Mutations in an antibody Fv against MJ1213

A surface that mixes exposed hydrophobic side chains with many carboxylates poses a chemical problem: a binder must cover the greasy parts while leaving the charges with water or a polar partner. Such was the largely helical site on MJ1213, an uncharacterized protein from Methanocaldococcus jannaschii. All structures and outcomes described here came from computation, and none was measured experimentally.

Target sequence: MKDRKILNEILSNTINELNLNDKKANIKIKIKPLKRKIASISLTNKTIYINKNILPYLSDEEIRFILAHELLHLKYGKYHINEFEEELLFLFPNKEAILINLINKLHQKK

Starting antibody: VH: QVQLQQSGPRLVRPSQTLSLTCAISGDSISTKKVIYSWIRQSPSRGLEWLGRTLKLSKWKNDYAVSVKSRITVNPDTSRNQFTLQLNSVTPEDTALYYCARAVVNEFDKTIWGQGTLVTVSS VL: QSALTQPASVSGSPGQSITISCTGTSSDGGSIDFVSWYQQHPDKAPKVLLYENSKRASGVSSRFSGSKSGNTASLTISGLQAEDQADYHCSSYLSGRKLVFGGGTKLTVL

A model of the two together, with the target as the first chain:
Amino acid sequence: MKDRKILNEILSNTINELNLNDKKANIKIKIKPLKRKIASISLTNKTIYINKNILPYLSDEEIRFILAHELLHLKYGKYHINEFEEELLFLFPNKEAILINLINKLHQKK
Amino acid sequence: QVQLQQSGPRLVRPSQTLSLTCAISGDSISTKKVIYSWIRQSPSRGLEWLGRTLKLSKWKNDYAVSVKSRITVNPDTSRNQFTLQLNSVTPEDTALYYCARAVVNEFDKTIWGQGTLVTVSS
Amino acid sequence: QSALTQPASVSGSPGQSITISCTGTSSDGGSIDFVSWYQQHPDKAPKVLLYENSKRASGVSSRFSGSKSGNTASLTISGLQAEDQADYHCSSYLSGRKLVFGGGTKLTVL
């Protein structure tokens, strides 16, 4: 089971790597059950929601990916435009393998 | 079939700049989603990743923290090659230098150049 | 030293099975993923054997297999042969994009 301290450390490191500190956002993580999602971000609430039922089965690299993916919406907005996808691929060269693993874990934990 | 051919000096004086070249045959360096890296190997540190360039809409570079202040990796599309430039070398930079090519989503096709042994000494 | 720890050497007789471990350090949050394995014969460049923890590269014998349990990846070579005598390296990506190698393992075949 993932320690809250580890989640916050990964979040802080990811914010720095994406150069998002100047957004002055106090982004929070909340863990709760989600339907058909692994995570989401509320830009209004400045909160990343992580699916409680899937989190125990995620690796640290998968968590870094999920957080980076949600945080990139602060940089590029709601849509997955080309710049969003390319920055994500640059950060995670194994992006497609990560996505496949995440989809499989989501289906197993309905 | 894609191959990597390395060239460059084998002896460099301390404080000078080490420059190595990796030429690509069988593919264009401008092919998107291909990662070109420099890795070095020494008895004391083993394999050590130095940095890479990745072709997307633009070239994107990333470097190891240990050499970040001294390293540049440059693609050269006109010569179908990429270079390593390592400034202010010391004897601790003596190593066998490799270039490598990896394809995103096809990491089983990663290939390495033949290696260039570089000695840094006065 | 390295964020990935391997034994310095392993030995075995022809026909035996051997296993080489690769363990992540706590500096990465302790969890490795997407481990690759490379074989390096004397005076040769490394050659990829396994990627994504357990997938064999094209043309690699089924005698080579990989697994990951927790923070330790393993390379197993069954039916050991003389030509398997080489150095073996593991690698993983840190933060999705920076590559780290283990210290390497020298395999000696009787």

Numbering runs sequentially along each chain, without an antibody numbering scheme. Antibody residues are marked heavy or light. Each candidate was compared with the parent sequence, the best design up to that point.

Candidate 1 combined S to Y at heavy position 57 with D to N at light position 33. The CDR-H2 serine had hydrogen-bonded to target N82 and E86, while the CDR-L1 aspartate grazed target S59 and E61. Predicted binding was weaker, and both mutations were dropped. Light N33 rested against target E61, but heavy Y57 kept only a backbone hydrogen bond to target E86. Losing the serine's side-chain bonds may have been the cost.

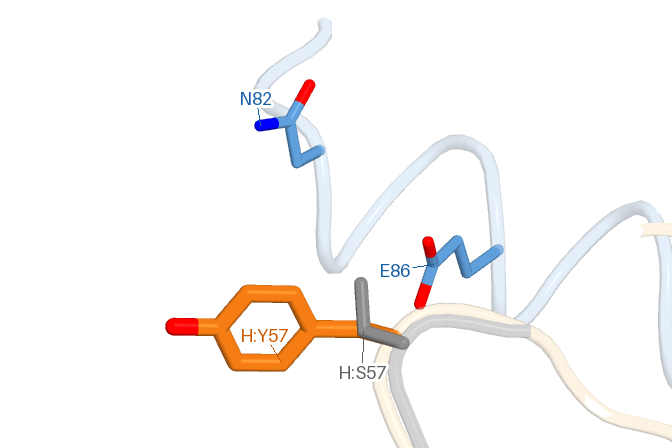
S to Y at heavy position 57 beside target N82 and E86, with the old side chain gray, the new one orange and target residues blue. Each close-up shows one of several predicted models, with close polar atoms joined by dashes; the text counts only contacts that most of the models share.

Candidate 2 changed F to T at light position 34, in CDR-L1, where the ring had lain against target N94, A97 and I98. The predicted effect was negative, so phenylalanine stayed. Threonine hydrogen-bonded to target N94 and still met A97, but no longer reached I98; light R97 also lost its salt bridge to target E17. A small polar group probably could not replace the ring's broad hydrophobic cover.

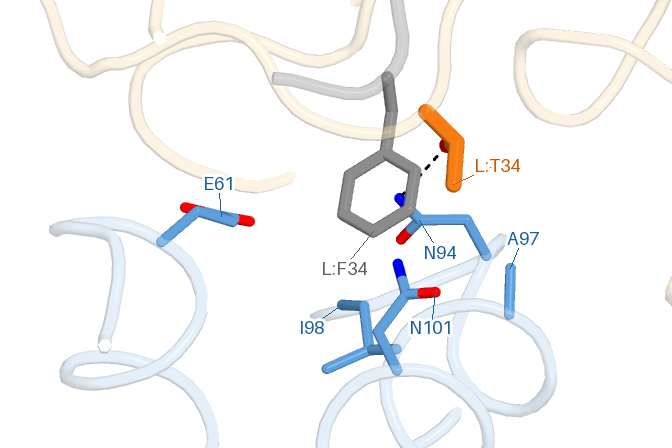
F to T at light position 34, with target N94, A97 and I98.

Candidate 3 paired I to V at heavy position 35, in CDR-H1, with L to M at heavy position 56, in CDR-H2. The isoleucine had skimmed target P93, and the leucine had leaned on target E86. The pair was predicted to be severely damaging and was discarded. No reliable bound arrangement emerged, so contacts could not explain why such conservative mutations cost so much.

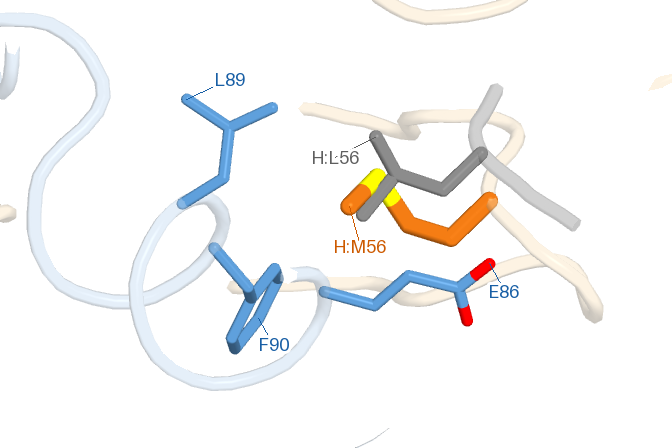
L to M at heavy position 56, near target E86, L89 and F90.

Candidate 4 made S to Y at heavy position 57 alone, removing the hydroxyl that had bonded to target N82 and E86. Predicted binding was weaker, and serine remained. Tyrosine lay against target E86 and kept the backbone bond, but packing elsewhere on target F90 and P93 diminished. Its hydroxyl probably sat too far from the backbone to substitute for serine's, which could also account for candidate 1.

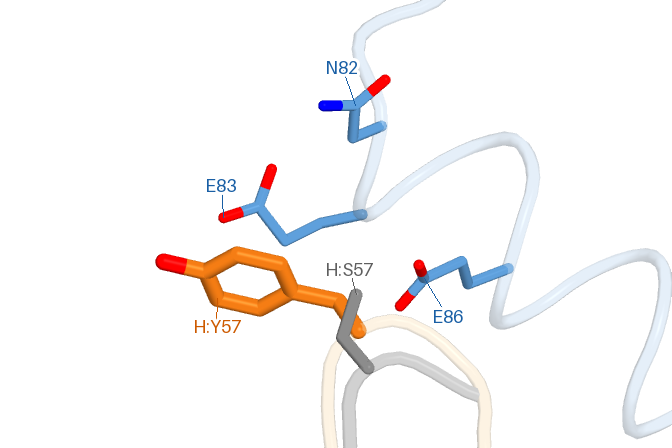
S to Y at heavy position 57, with target N82, E83 and E86.

Candidate 5 introduced G to W at light position 30, a CDR-L1 site in marginal contact with target D60. The mutation was predicted to be slightly advantageous and entered the parent sequence. Tryptophan only brushed target D60 and R64, so the contacts offered little explanation for the small gain.

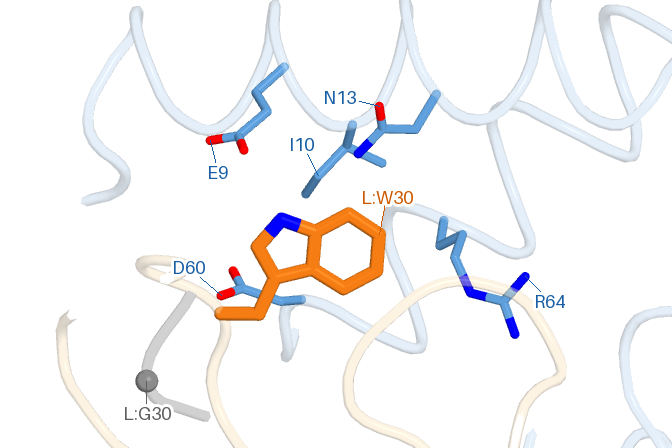
G to W at light position 30, near target I10, D60 and R64.

Candidate 6 carried L to I at heavy position 54, K to R at heavy position 60 and W to R at light position 30. Both heavy residues, in CDR-H2, had contacted target F90, and the tryptophan had grazed target D60 and R64. Predicted binding was about the same, and the parent sequence stood. The target F90 contacts survived, heavy R60 formed a salt bridge with target E87, and light R30 met target D60. Light D28 approached target E9, a repulsion that may have offset any gain.

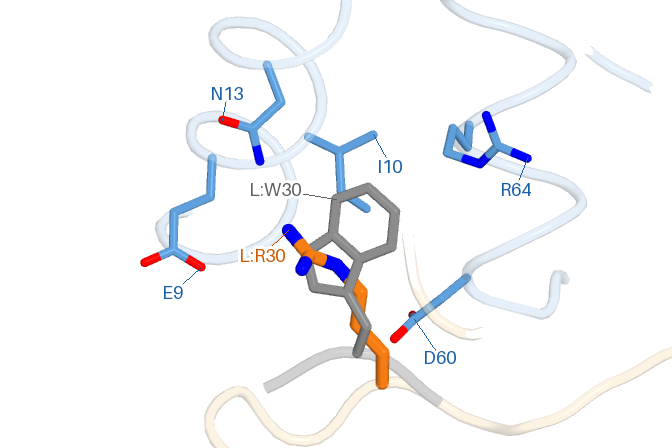
W to R at light position 30, with target E9, D60 and R64.

Candidate 7 changed K to Y at heavy position 33, K to M at heavy position 60 and N to L at heavy position 61. The first lysine, in CDR-H1, had rested on target L89 and the second on target F90, which the asparagine only skimmed. The set was predicted to be tolerated, without gain, and was not kept. Each replacement reproduced its predecessor's contact, suggesting that these lysines served mainly through their hydrocarbon stems.

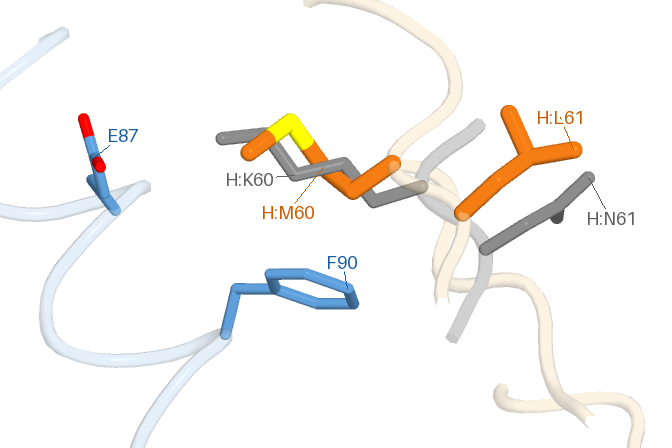
K to M at heavy position 60 and N to L at heavy position 61, beside target E87 and F90.

Candidate 8 combined F to N at light position 34 with two CDR-L3 mutations, G to D at light position 96 and R to W at light position 97. The phenylalanine had covered target E61, N94, A97 and I98, and the glycine had grazed target E17 and R64. The arginine had paired with target E17 and lain against F90 and L91. The predicted effect was negative, and none was retained. Light W97 reached target T14, E17, R64 and F92, but light N34 and D96 made only faint contacts. Losing the phenylalanine plausibly hurt again, although the blame could not be apportioned.

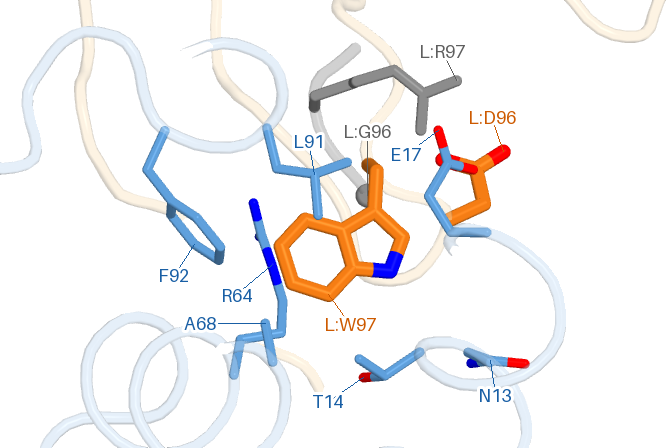
R to W at light position 97 and G to D at light position 96, among target T14, E17, R64 and F92.

Candidate 9 made W to R at light position 30 by itself, replacing a ring loosely touching target D60 and R64. The predicted effect was neutral, leaving the parent sequence unchanged. Arginine formed salt bridges with target E9 and D60, while light R97 lost its bridge to target E17. These changes may have cancelled, and exposed ion pairs often yield little because water already solvates them well.

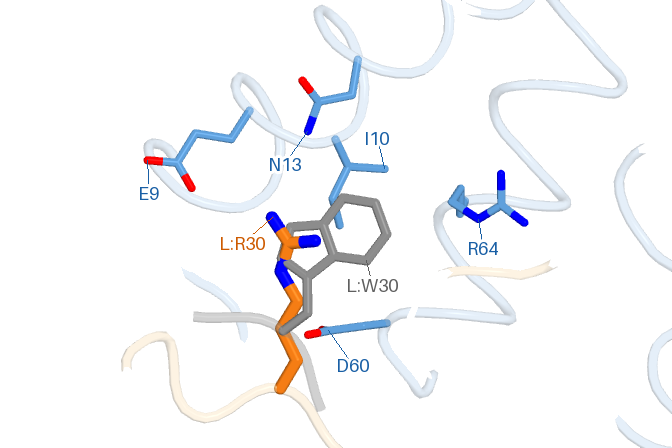
W to R at light position 30, near target E9, N13, D60 and R64.

Candidate 10 changed S to G at light position 31, in CDR-L1. Serine had sat against target D60, hydrogen-bonding to both its side chain and its backbone. Predicted binding hardly moved, and the mutation was not adopted. Glycine bonded to target D60 through its own backbone, which apparently sufficed.

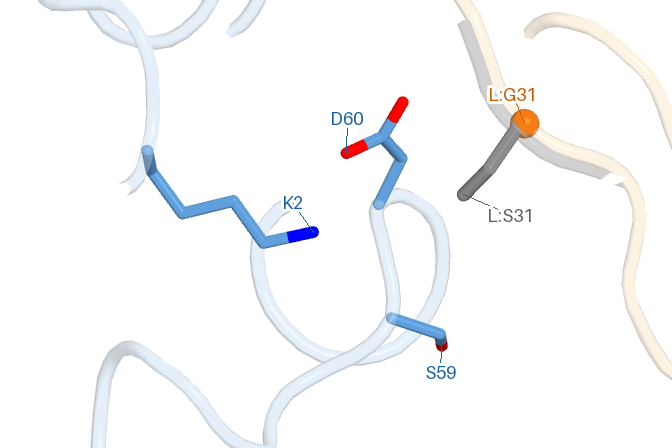
S to G at light position 31, with target K2, S59 and D60.

Candidate 11 joined W to R at light position 30 with R to G at light position 97. The tryptophan had brushed target D60 and R64; the arginine had bridged to target E17 and contacted F90 and L91. Predicted binding was stronger, and both mutations were carried forward. Light R30 had no persistent contact, but light G97 made a backbone-to-backbone hydrogen bond with target L91, and light S95 and the light G96 backbone bonded to target E17. Since candidate 9 had been neutral, the glycine was the likely contributor, perhaps by letting CDR-L3 settle closer.

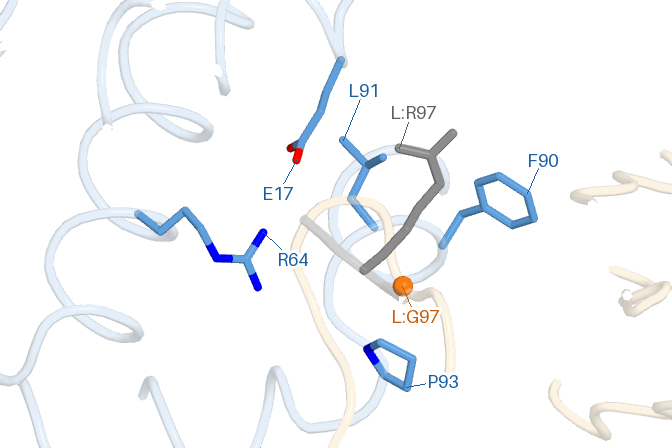
R to G at light position 97, beside target E17, F90 and L91.

Candidate 12 brought together K to R at heavy position 60, N to G at heavy position 105 and S to D at light position 31. The lysine had touched target F90, the CDR-H3 asparagine target E96, and the serine target D60 and E61. The combination was predicted to be advantageous and became the parent sequence. Heavy R60 added a salt bridge to target E87, heavy G105 largely withdrew from target E96, and light D31 made a backbone bond to target D60 despite their like charges. Heavy F107 gained contact with target N94, and light R30 with target I10 and D60. Better seating of the loops was plausible, but no single mutation could be credited.

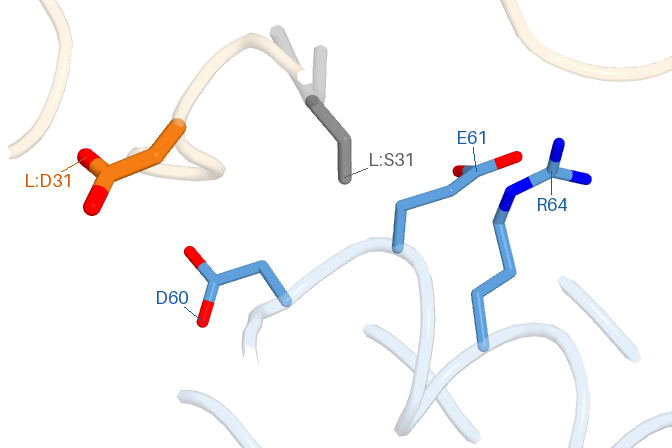
S to D at light position 31, with target D60, E61 and R64.

Candidate 13 carried L to N at heavy position 56, R to Y at heavy position 60 and E to Y at light position 52. The leucine had met target E86, the arginine target E87 and F90, and the CDR-L2 glutamate target A97. Predicted binding was far weaker, and the parent sequence was retained. The modelled complex was too uncertain to read contacts from. As in candidate 3, heavy L56 had been replaced, which made its loss a suspect without establishing the cause.

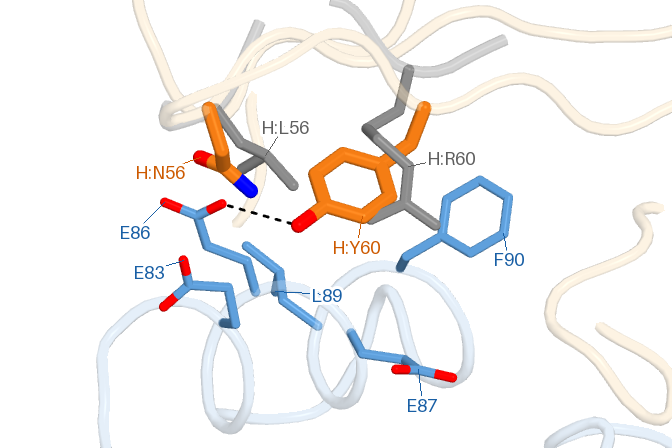
R to Y at heavy position 60 and L to N at heavy position 56, near target E86, E87 and F90.

Candidate 14 changed V to D at heavy position 104, R to H at light position 30 and S to Y at light position 95. The CDR-H3 valine had touched target L89; the arginine had contacted target I10, D60 and R64 and paired with E61; the serine had grazed target E17 and R64. The set was predicted to be tolerated but no better, and was left behind. Heavy D104 bonded to the target K95 backbone, close to acidic E96. Light H30 hydrogen-bonded to target D60 and E61, and light Y95 covered target N13, E17 and R64. New contacts may have balanced the repulsion and lost valine packing.

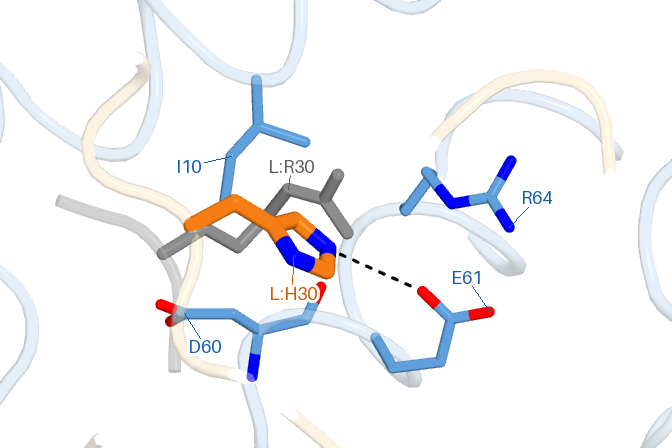
R to H at light position 30, among target I10, D60, E61 and R64.

Candidate 15 made R to Y at light position 30, replacing the side chain that bridged to target E61 and touched I10, D60 and R64. Predicted binding stayed level, so arginine remained. Tyrosine spread over target I6, E9, I10, D60 and R64, hydrogen-bonding to N13 and the I10 backbone. The wider footprint perhaps only compensated for the lost salt bridge.

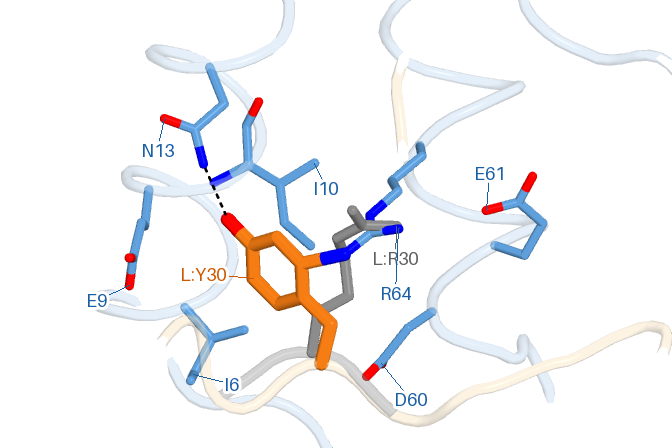
R to Y at light position 30, with target I6, I10, N13 and E61.

Candidate 16 changed E to K at heavy position 106, a CDR-H3 residue without lasting target contact. The charge reversal had no appreciable predicted effect and was not kept. Lysine likewise found no partner, and some contacts elsewhere lapsed, including the bridge from heavy R60 to target E87. The position was probably too remote to benefit from the acidic surface.

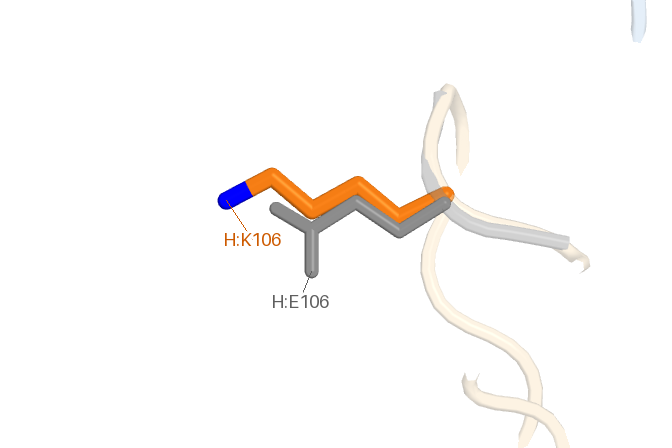
E to K at heavy position 106, with no target residue near enough to be drawn.

The best design overall was candidate 12, with a confidently modelled interface and predicted binding far stronger than at the start. Its net mutations were K to R at heavy position 60, N to G at heavy position 105, G to R at light position 30, S to D at light position 31 and R to G at light position 97.

Final antibody: VH: QVQLQQSGPRLVRPSQTLSLTCAISGDSISTKKVIYSWIRQSPSRGLEWLGRTLKLSKWRNDYAVSVKSRITVNPDTSRNQFTLQLNSVTPEDTALYYCARAVVGEFDKTIWGQGTLVTVSS VL: QSALTQPASVSGSPGQSITISCTGTSSDGRDIDFVSWYQQHPDKAPKVLLYENSKRASGVSSRFSGSKSGNTASLTISGLQAEDQADYHCSSYLSGGKLVFGGGTKLTVL

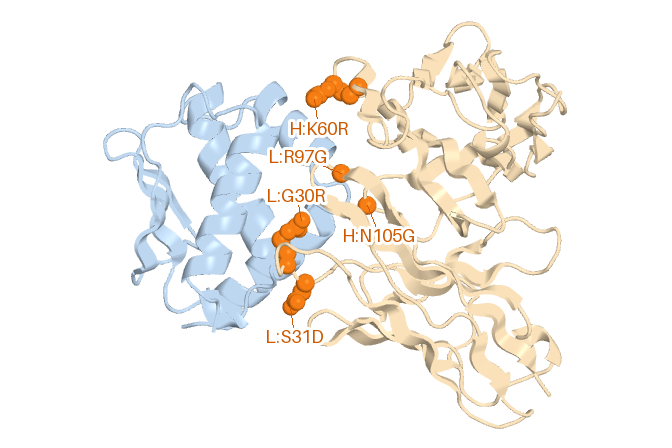
The whole final complex, with the target pale blue, the antibody pale orange and side chains that differ from the start as orange spheres.

The predictions favored a binder that covered the target's hydrophobic residues with rings and hydrocarbon stems. Heavy R52, L54 and R60 gathered around target F90, heavy K33 and V104 met target L89, and heavy F107 and light Y93 met target P93. An aromatic ring at light position 34 suited target A97 and I98.

At the acidic margins, the predictions favored small residues and close hydrogen bonds: serine at heavy position 57 for target E86, and glycine at light position 97, with the loop backbone engaging target L91 and E17. Light position 30 accepted several large side chains. The changes to avoid were tyrosine at heavy position 57, small polar residues at light position 34 and, less certainly, replacement of heavy L56. Extra salt bridges or a wider footprint did not by themselves ensure stronger predicted binding.